The target was LPS-assembly lipoprotein LptE from Pseudomonadaceae.

Target sequence: MKMLSSQRGMRTLASGTLLLGLLFLTGCGFQLRGAGVDNVKLDSLQVSAEDPHSAIVREVVDTLTREQVNISSAAAYQLHISAERQESKAITYSGRATPAEMSLTSQIEYVISDRQERVLVGPETLSTERVYVNDRDNVVGSGQEAELLRREMRRDLSRQLLFRLSSLSESELRAREQALGQPQ

Starting minibinder sequence: LRMLIIMIQSNREQLQRDLLRVRRYMRRNAGAPRRQRRQQRRIHRRVVQQIVRTNIRNNQQYIRDELRQAQ

Modelled complex:
Amino acid sequence: MKMLSSQRGMRTLASGTLLLGLLFLTGCGFQLRGAGVDNVKLDSLQVSAEDPHSAIVREVVDTLTREQVNISSAAAYQLHISAERQESKAITYSGRATPAEMSLTSQIEYVISDRQERVLVGPETLSTERVYVNDRDNVVGSGQEAELLRREMRRDLSRQLLFRLSSLSESELRAREQALGQPQ
Amino acid sequence: LRMLIIMIQSNREQLQRDLLRVRRYMRRNAGAPRRQRRQQRRIHRRVVQQIVRTNIRNNQQYIRDELRQAQ
């Protein structure tokens, strides 16, 4: 405490904390420029689904392709996606028993397996929820809004799946294969 | 870490879009009778609270998942 700069030390500590916070917020920007590179460590995946022509499968494939994942039937590992389950619930009603507040929920389940269809990851459930106000005086507009929300929800589910895949590597999947006793 | 930041940013953009949808609804119904406006304000408050809680919950889950993967 022989430093008369104790207030300078407090300003330096406060500045350092603020600078650290700013660096945390902006310092990852350099890594974010590499979005699509190093986001998914798996070079390729086979994709299968309960409903292979569904909008959710198209969105997942599109998301994976944007992130440089090769979708190939020759891939060592398979991602399998369940059919999308959608629910719609009224949360509140107007005084005439007309829904006023709605909740949309969408879920998929996924599994990652090897070529022998042995499960390496999952089954895991991904879900997304949106709340919106039902406009009974504009039924057509409400239907169009719900459709837009369902598209956003499918994009959200696909991003959640990408996030889960980004934590996996081929070495980790190989280790899980070996733990199943494949090698003699 | 990169994907965690992307997910948090995406959730922030989703939050903004959801809040704008609710604001648009409130503007469209600003001319409604006083009793309907009071009900709409209650609904607006609950919907906004739920949207914010969902955003926080999702971000916390992504952070937990990232920490679990790190060890």

Nothing was measured in the laboratory; all structures and effects on binding were predicted by a model.

## Mutant 1: position 28

The R to F substitution at position 28 was predicted to reduce affinity for the target. In the parent sequence, R28 on the binder's first helix formed a salt bridge with D135 in a target loop. The mutant could not be placed reliably, but an uncharged ring is probably a poor partner for that carboxylate.

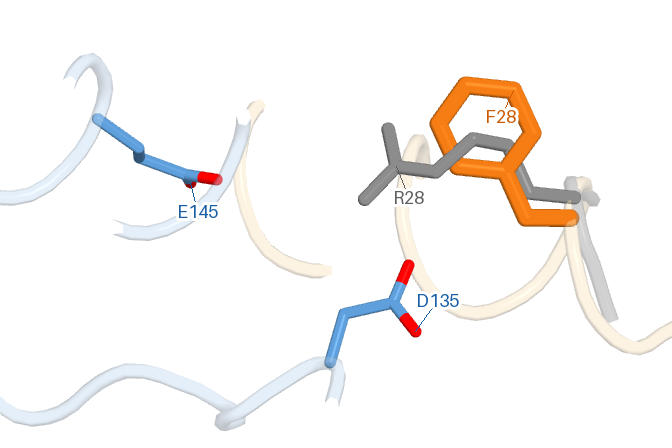
R to F at position 28 near target D135 and E145, overlaid on the parent's pose, with the old side chain gray, the new one orange and target residues blue. The close-ups each come from a single predicted structure, whose polar contacts are dashed; only those that persist from model to model count as bonds in the text.

## Mutant 2: position 65

D to E at position 65 was expected to improve binding. On the binder's second helix, D65 had rested against target F163 and paired with target R164. E65 kept both interactions and also packed against R164, plausibly thanks to its extra methylene. Nearby, binder Q69 gained a hydrogen bond to target S167, while binder R21 came close to the like-charged target R130. This mutant became the parent sequence.

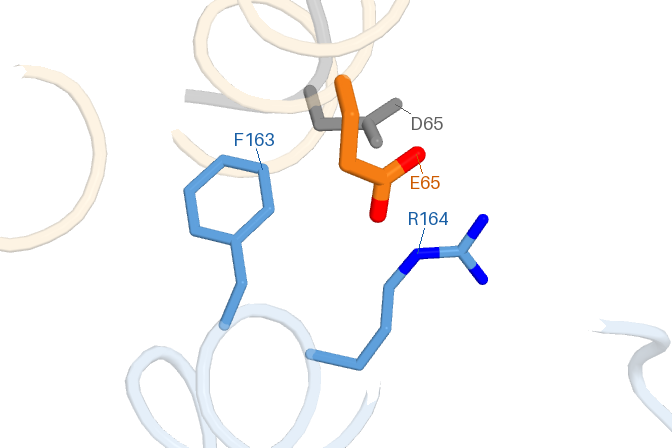
D to E at position 65, with target F163 and R164.

## Mutant 3: positions 29 and 51

Together, N to F at position 29 and I to V at position 51 greatly weakened predicted affinity. Binder N29 had made no lasting target contact, and I51 had only grazed target V131. No dependable complex emerged, and such sparse contacts did not explain the loss. Neither mutation was kept.

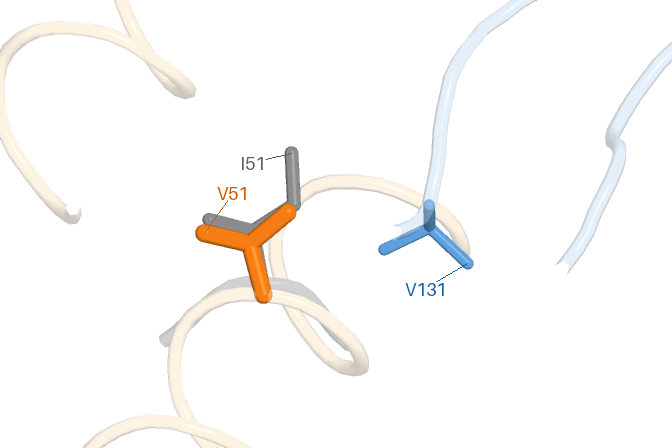
I to V at position 51, with target V131.

## Mutant 4: positions 10 and 68

The substitutions S to N at position 10 and R to A at position 68 reduced computed affinity. Binder S10 had packed against target R159 and hydrogen-bonded to it, whereas N10 retained only the packing. Position 68 had no persistent contact before or after. The missing hydrogen bond was a plausible cause, although the two mutations were not separated.

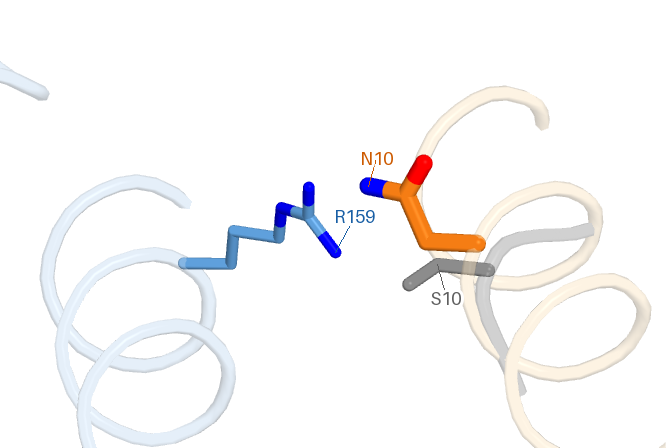
S to N at position 10, with target R159.

## Mutant 5: positions 10 and 62

S to I at position 10, with Y to I at position 62, was expected to weaken binding severely. The model found no convincing arrangement for the complex. Isoleucine cannot supply the side-chain hydrogen bond that binder S10 made to target R159, and it lacks the ring that binder Y62 laid against target Q160 and F163. Either loss could have mattered.

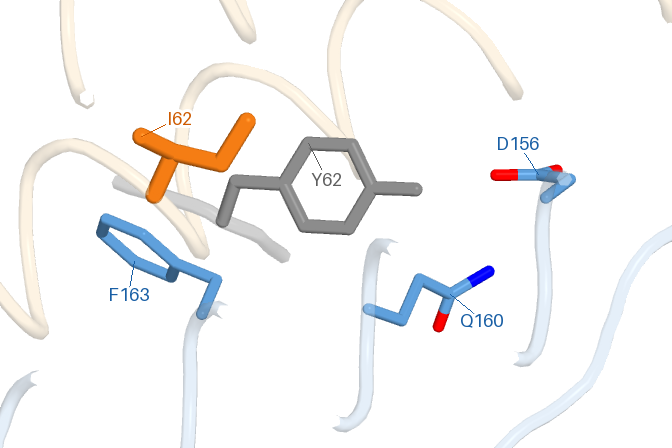
Y to I at position 62, with target D156, Q160 and F163.

## Mutant 6: position 24

For R to Y at position 24, the prediction was much weaker affinity. Binder R24 had only brushed target E145, and Y24 made no sustained contact. Removing a positive charge near an acidic residue may have contributed, but the contacts alone did not account for so large an effect.

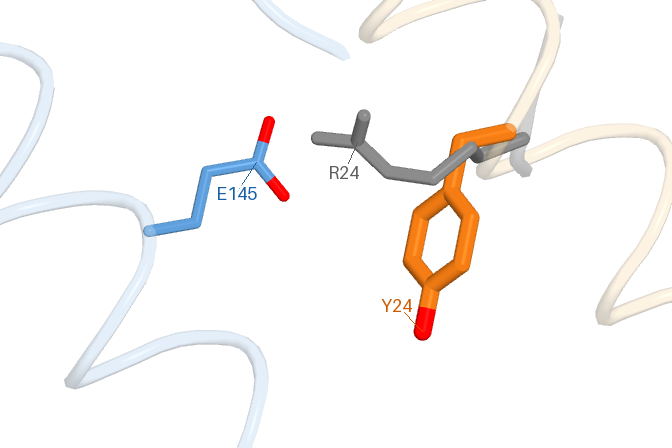
R to Y at position 24, with target E145.

## Mutant 7: position 7

The M to Q substitution at position 7 sharply reduced predicted affinity. Binder M7 had nestled against R159, Q160 and F163 on a target helix, while Q7 touched only F163. The two side chains are similar in length, which suggested that this site needed methionine's hydrophobic character. Binder R21 also moved away from the like-charged target R130, without rescuing the mutant.

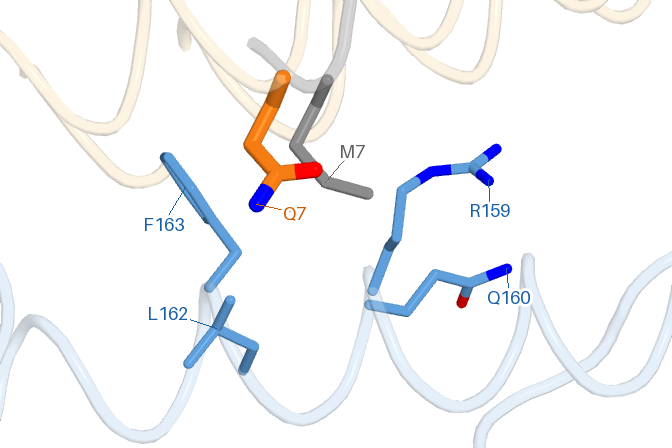
M to Q at position 7, with target R159, Q160, L162 and F163.

## Mutant 8: positions 25 and 65

Y to W at position 25, with E to R at position 65, was expected to improve binding. Binder Y25 had contacted target V133 and D135; W25 held only V133 in this model, and binder R21 stopped packing against target E145. Binder R65 still lay against target F163 and R164, but its salt bridge was now with target E124, leaving R164 as a like-charged neighbor.

Position 65 could thus find a partner with either charge. The new pairing or the larger ring at 25 might have driven the gain, and both mutations entered the parent sequence.

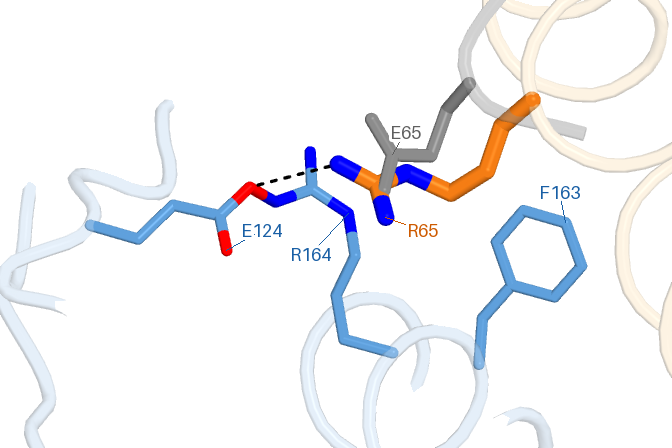
E to R at position 65, with target E124, F163 and R164.

## Mutant 9: positions 3 and 25

Combining M to I at position 3 with W to F at position 25 greatly weakened modelled affinity, and the binder's placement became uncertain. Binder M3 had fitted among target N39, L162, F163 and S166, where a branched side chain might sit poorly. The smaller ring at 25 might also have covered target V133 less well. Their effects could not be told apart.

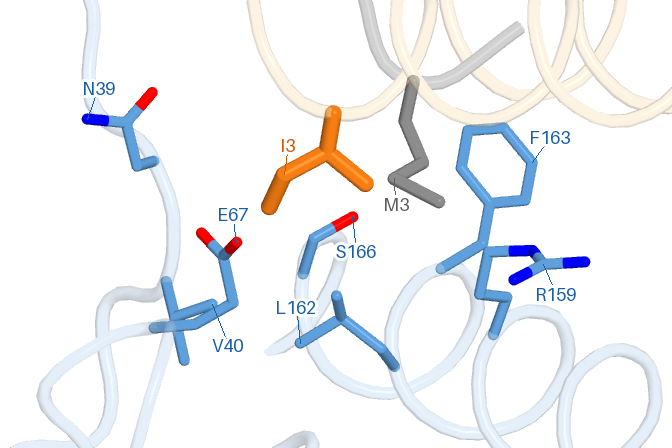
M to I at position 3, with target N39, V40, E67, R159, L162, F163 and S166.

## Mutant 10: position 17

The R to A substitution at position 17 reduced predicted affinity. Binder R17 had packed against target E152 and formed a salt bridge with it, despite lying near the positive target R159. A17 had no stable contact, so the attraction to E152 had apparently outweighed any repulsion.

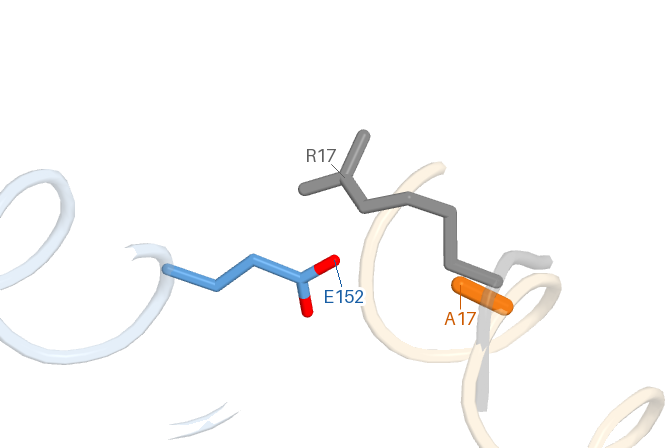
R to A at position 17, with target E152.

## Mutant 11: position 54

T to I at position 54 was expected to strengthen binding. Binder T54 had scarcely reached E129 on a target strand, whereas I54 packed against it. Even a charged residue like glutamate has methylene groups that a nonpolar neighbor can cover, which may explain the benefit. Binder R21 also gained a salt bridge with target E145, and binder R17 was no longer close to target R159. I54 was carried into the parent sequence.

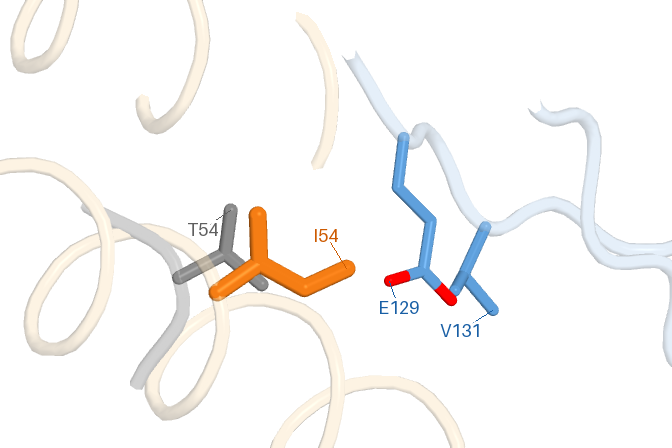
T to I at position 54, with target E129 and V131.

## Mutant 12: positions 9 and 65

With Q to V at position 9 and R to K at position 65, computed affinity fell steeply and no trustworthy pose was found. Binder Q9 had lacked a regular target contact, while R65 had paired with target E124 and leaned on target F163. Lysine might have reached E124 less easily, or valine might have destabilized the first helix.

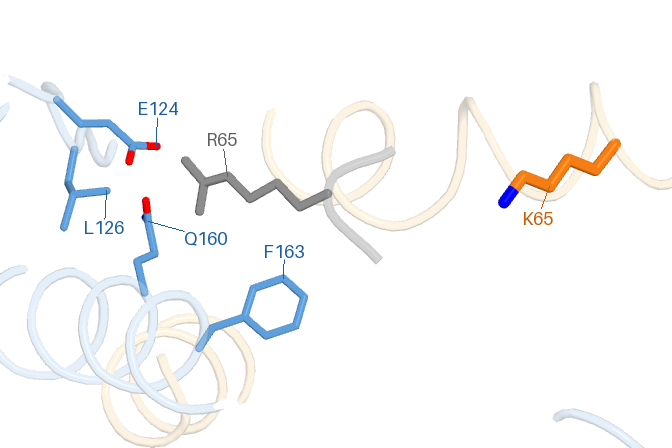
R to K at position 65, overlaid on the parent's pose, with target E124, L126, Q160 and F163.

## Mutant 13: positions 17 and 47

The substitutions R to M at position 17 and V to I at position 47 greatly reduced predicted affinity, leaving the binding geometry unresolved. Like alanine before it, methionine could not replace binder R17's salt bridge with target E152. Binder V47 had packed against target E101 and V131, so an added methyl group might have caused crowding, but that mutation was not tried alone.

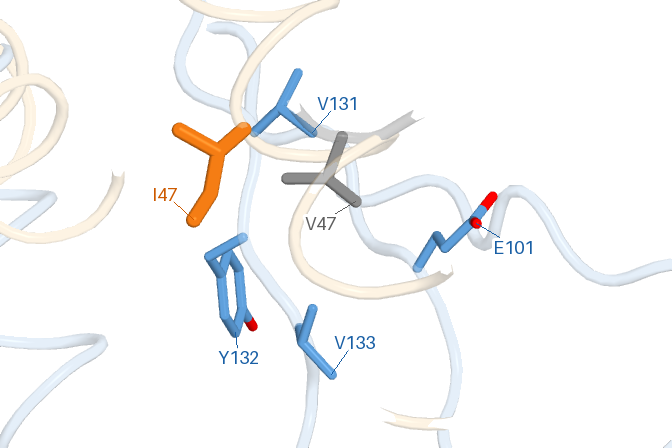
V to I at position 47, overlaid on the parent's pose, with target E101, V131, Y132 and V133.

## Mutant 14: positions 28 and 69

R to K at position 28, with Q to R at position 69, was expected to leave binding about as it was. Binder K28 gave up the salt bridge to target D135 and only skimmed D135 and N138. Binder R69 still packed against target S167, but lost the hydrogen bond and approached the positive target K41. Neither lost bond appeared essential, although the mutations could have offset each other. The parent sequence was retained.

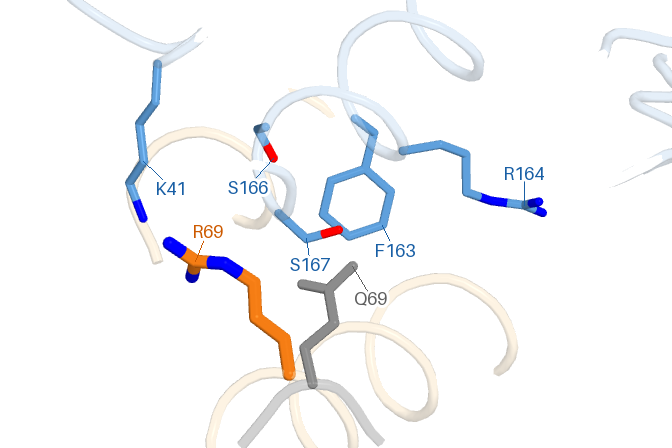
Q to R at position 69, with target K41, F163, R164, S166 and S167.

## Mutant 15: position 3

On its own, M to F at position 3 drastically weakened predicted affinity, and the model could not settle on a pose. Together with the earlier isoleucine mutant, this suggested that hydrophobicity was not enough. The space among target N39, L162, F163 and S166 seemed to suit methionine's slender, flexible chain.

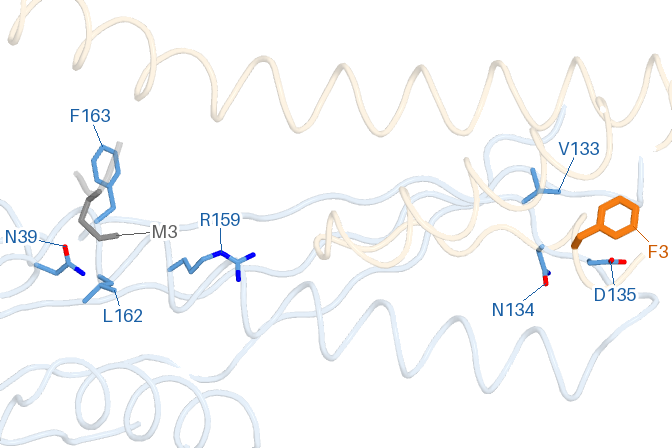
M to F at position 3, overlaid on the parent's pose, with target N39, V133, N134, D135, R159, L162 and F163.

## Mutant 16: position 60

The Q to A substitution at position 60 was roughly neutral with respect to predicted affinity. Neither side chain engaged the target consistently, and alanine is readily accommodated in a helix. The mutation was not adopted.

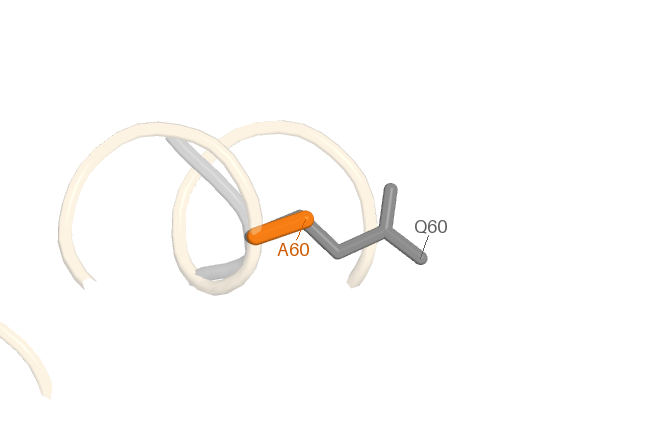
Q to A at position 60, with no target residue close enough to be drawn.

## Mutant 17: position 50

Q to R at position 50 was expected to leave binding essentially unchanged. Binder R50 preserved Q50's packing against target V131, reached target I91 and formed a salt bridge with target E129. However, binder R21 lost its salt bridge with target E145, which may have cancelled the gain. The parent sequence kept Q50.

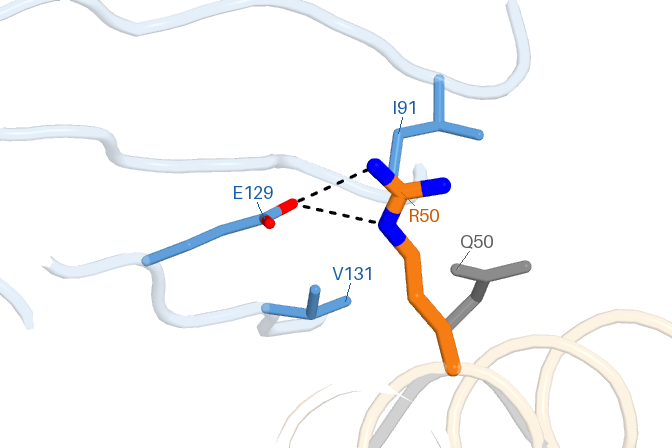
Q to R at position 50, with target I91, E129 and V131.

## What the predictions favored

Mutant 11 was the best design overall, with far better predicted binding than the start and a confidently modelled interface. It carried Y to W at position 25, T to I at position 54 and D to R, by way of E, at position 65.

Final sequence: LRMLIIMIQSNREQLQRDLLRVRRWMRRNAGAPRRQRRQQRRIHRRVVQQIVRINIRNNQQYIRRELRQAQ

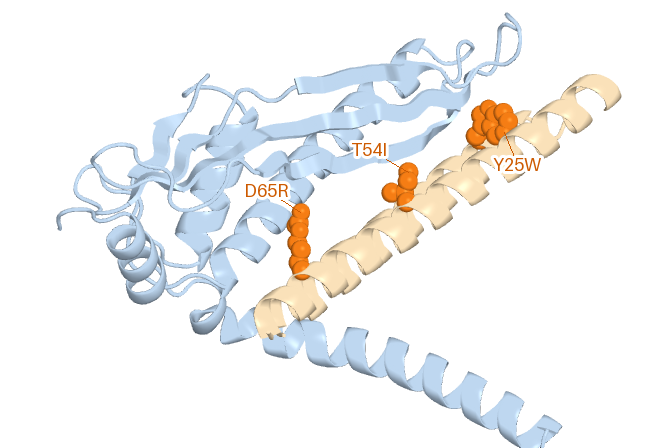
The final complex, with the target pale blue, the binder pale orange and side chains that differ from the start as orange spheres.

Around target F163, the predictions favored methionine at binder positions 3 and 7, with Y62 alongside and a small hydrogen-bonding serine at 10 facing target R159. At 65 they favored a long charged side chain, finally arginine reaching target E124.

Along the target's strands, the favored design placed binder W25 against V133, V47 and Q50 against V131, and I54 against E129. The support for W25 came only from paired mutations.

Charge complementarity completed the modelled interface. Binder R17 and R21 paired with target E152, and R21 also with E145. Binder R28, R46 and R57 met target D135, E101 and E129, respectively, while binder D18 met target R130. Of these binder residues, only R17 and R28 were mutated.

The predictions argued against an aromatic ring at binder positions 3, 24 or 28, a polar replacement at 7, and loss of the positive charge at 17. They also showed that residues with little target contact were not always safe to change, and that added contacts did not always improve computed binding.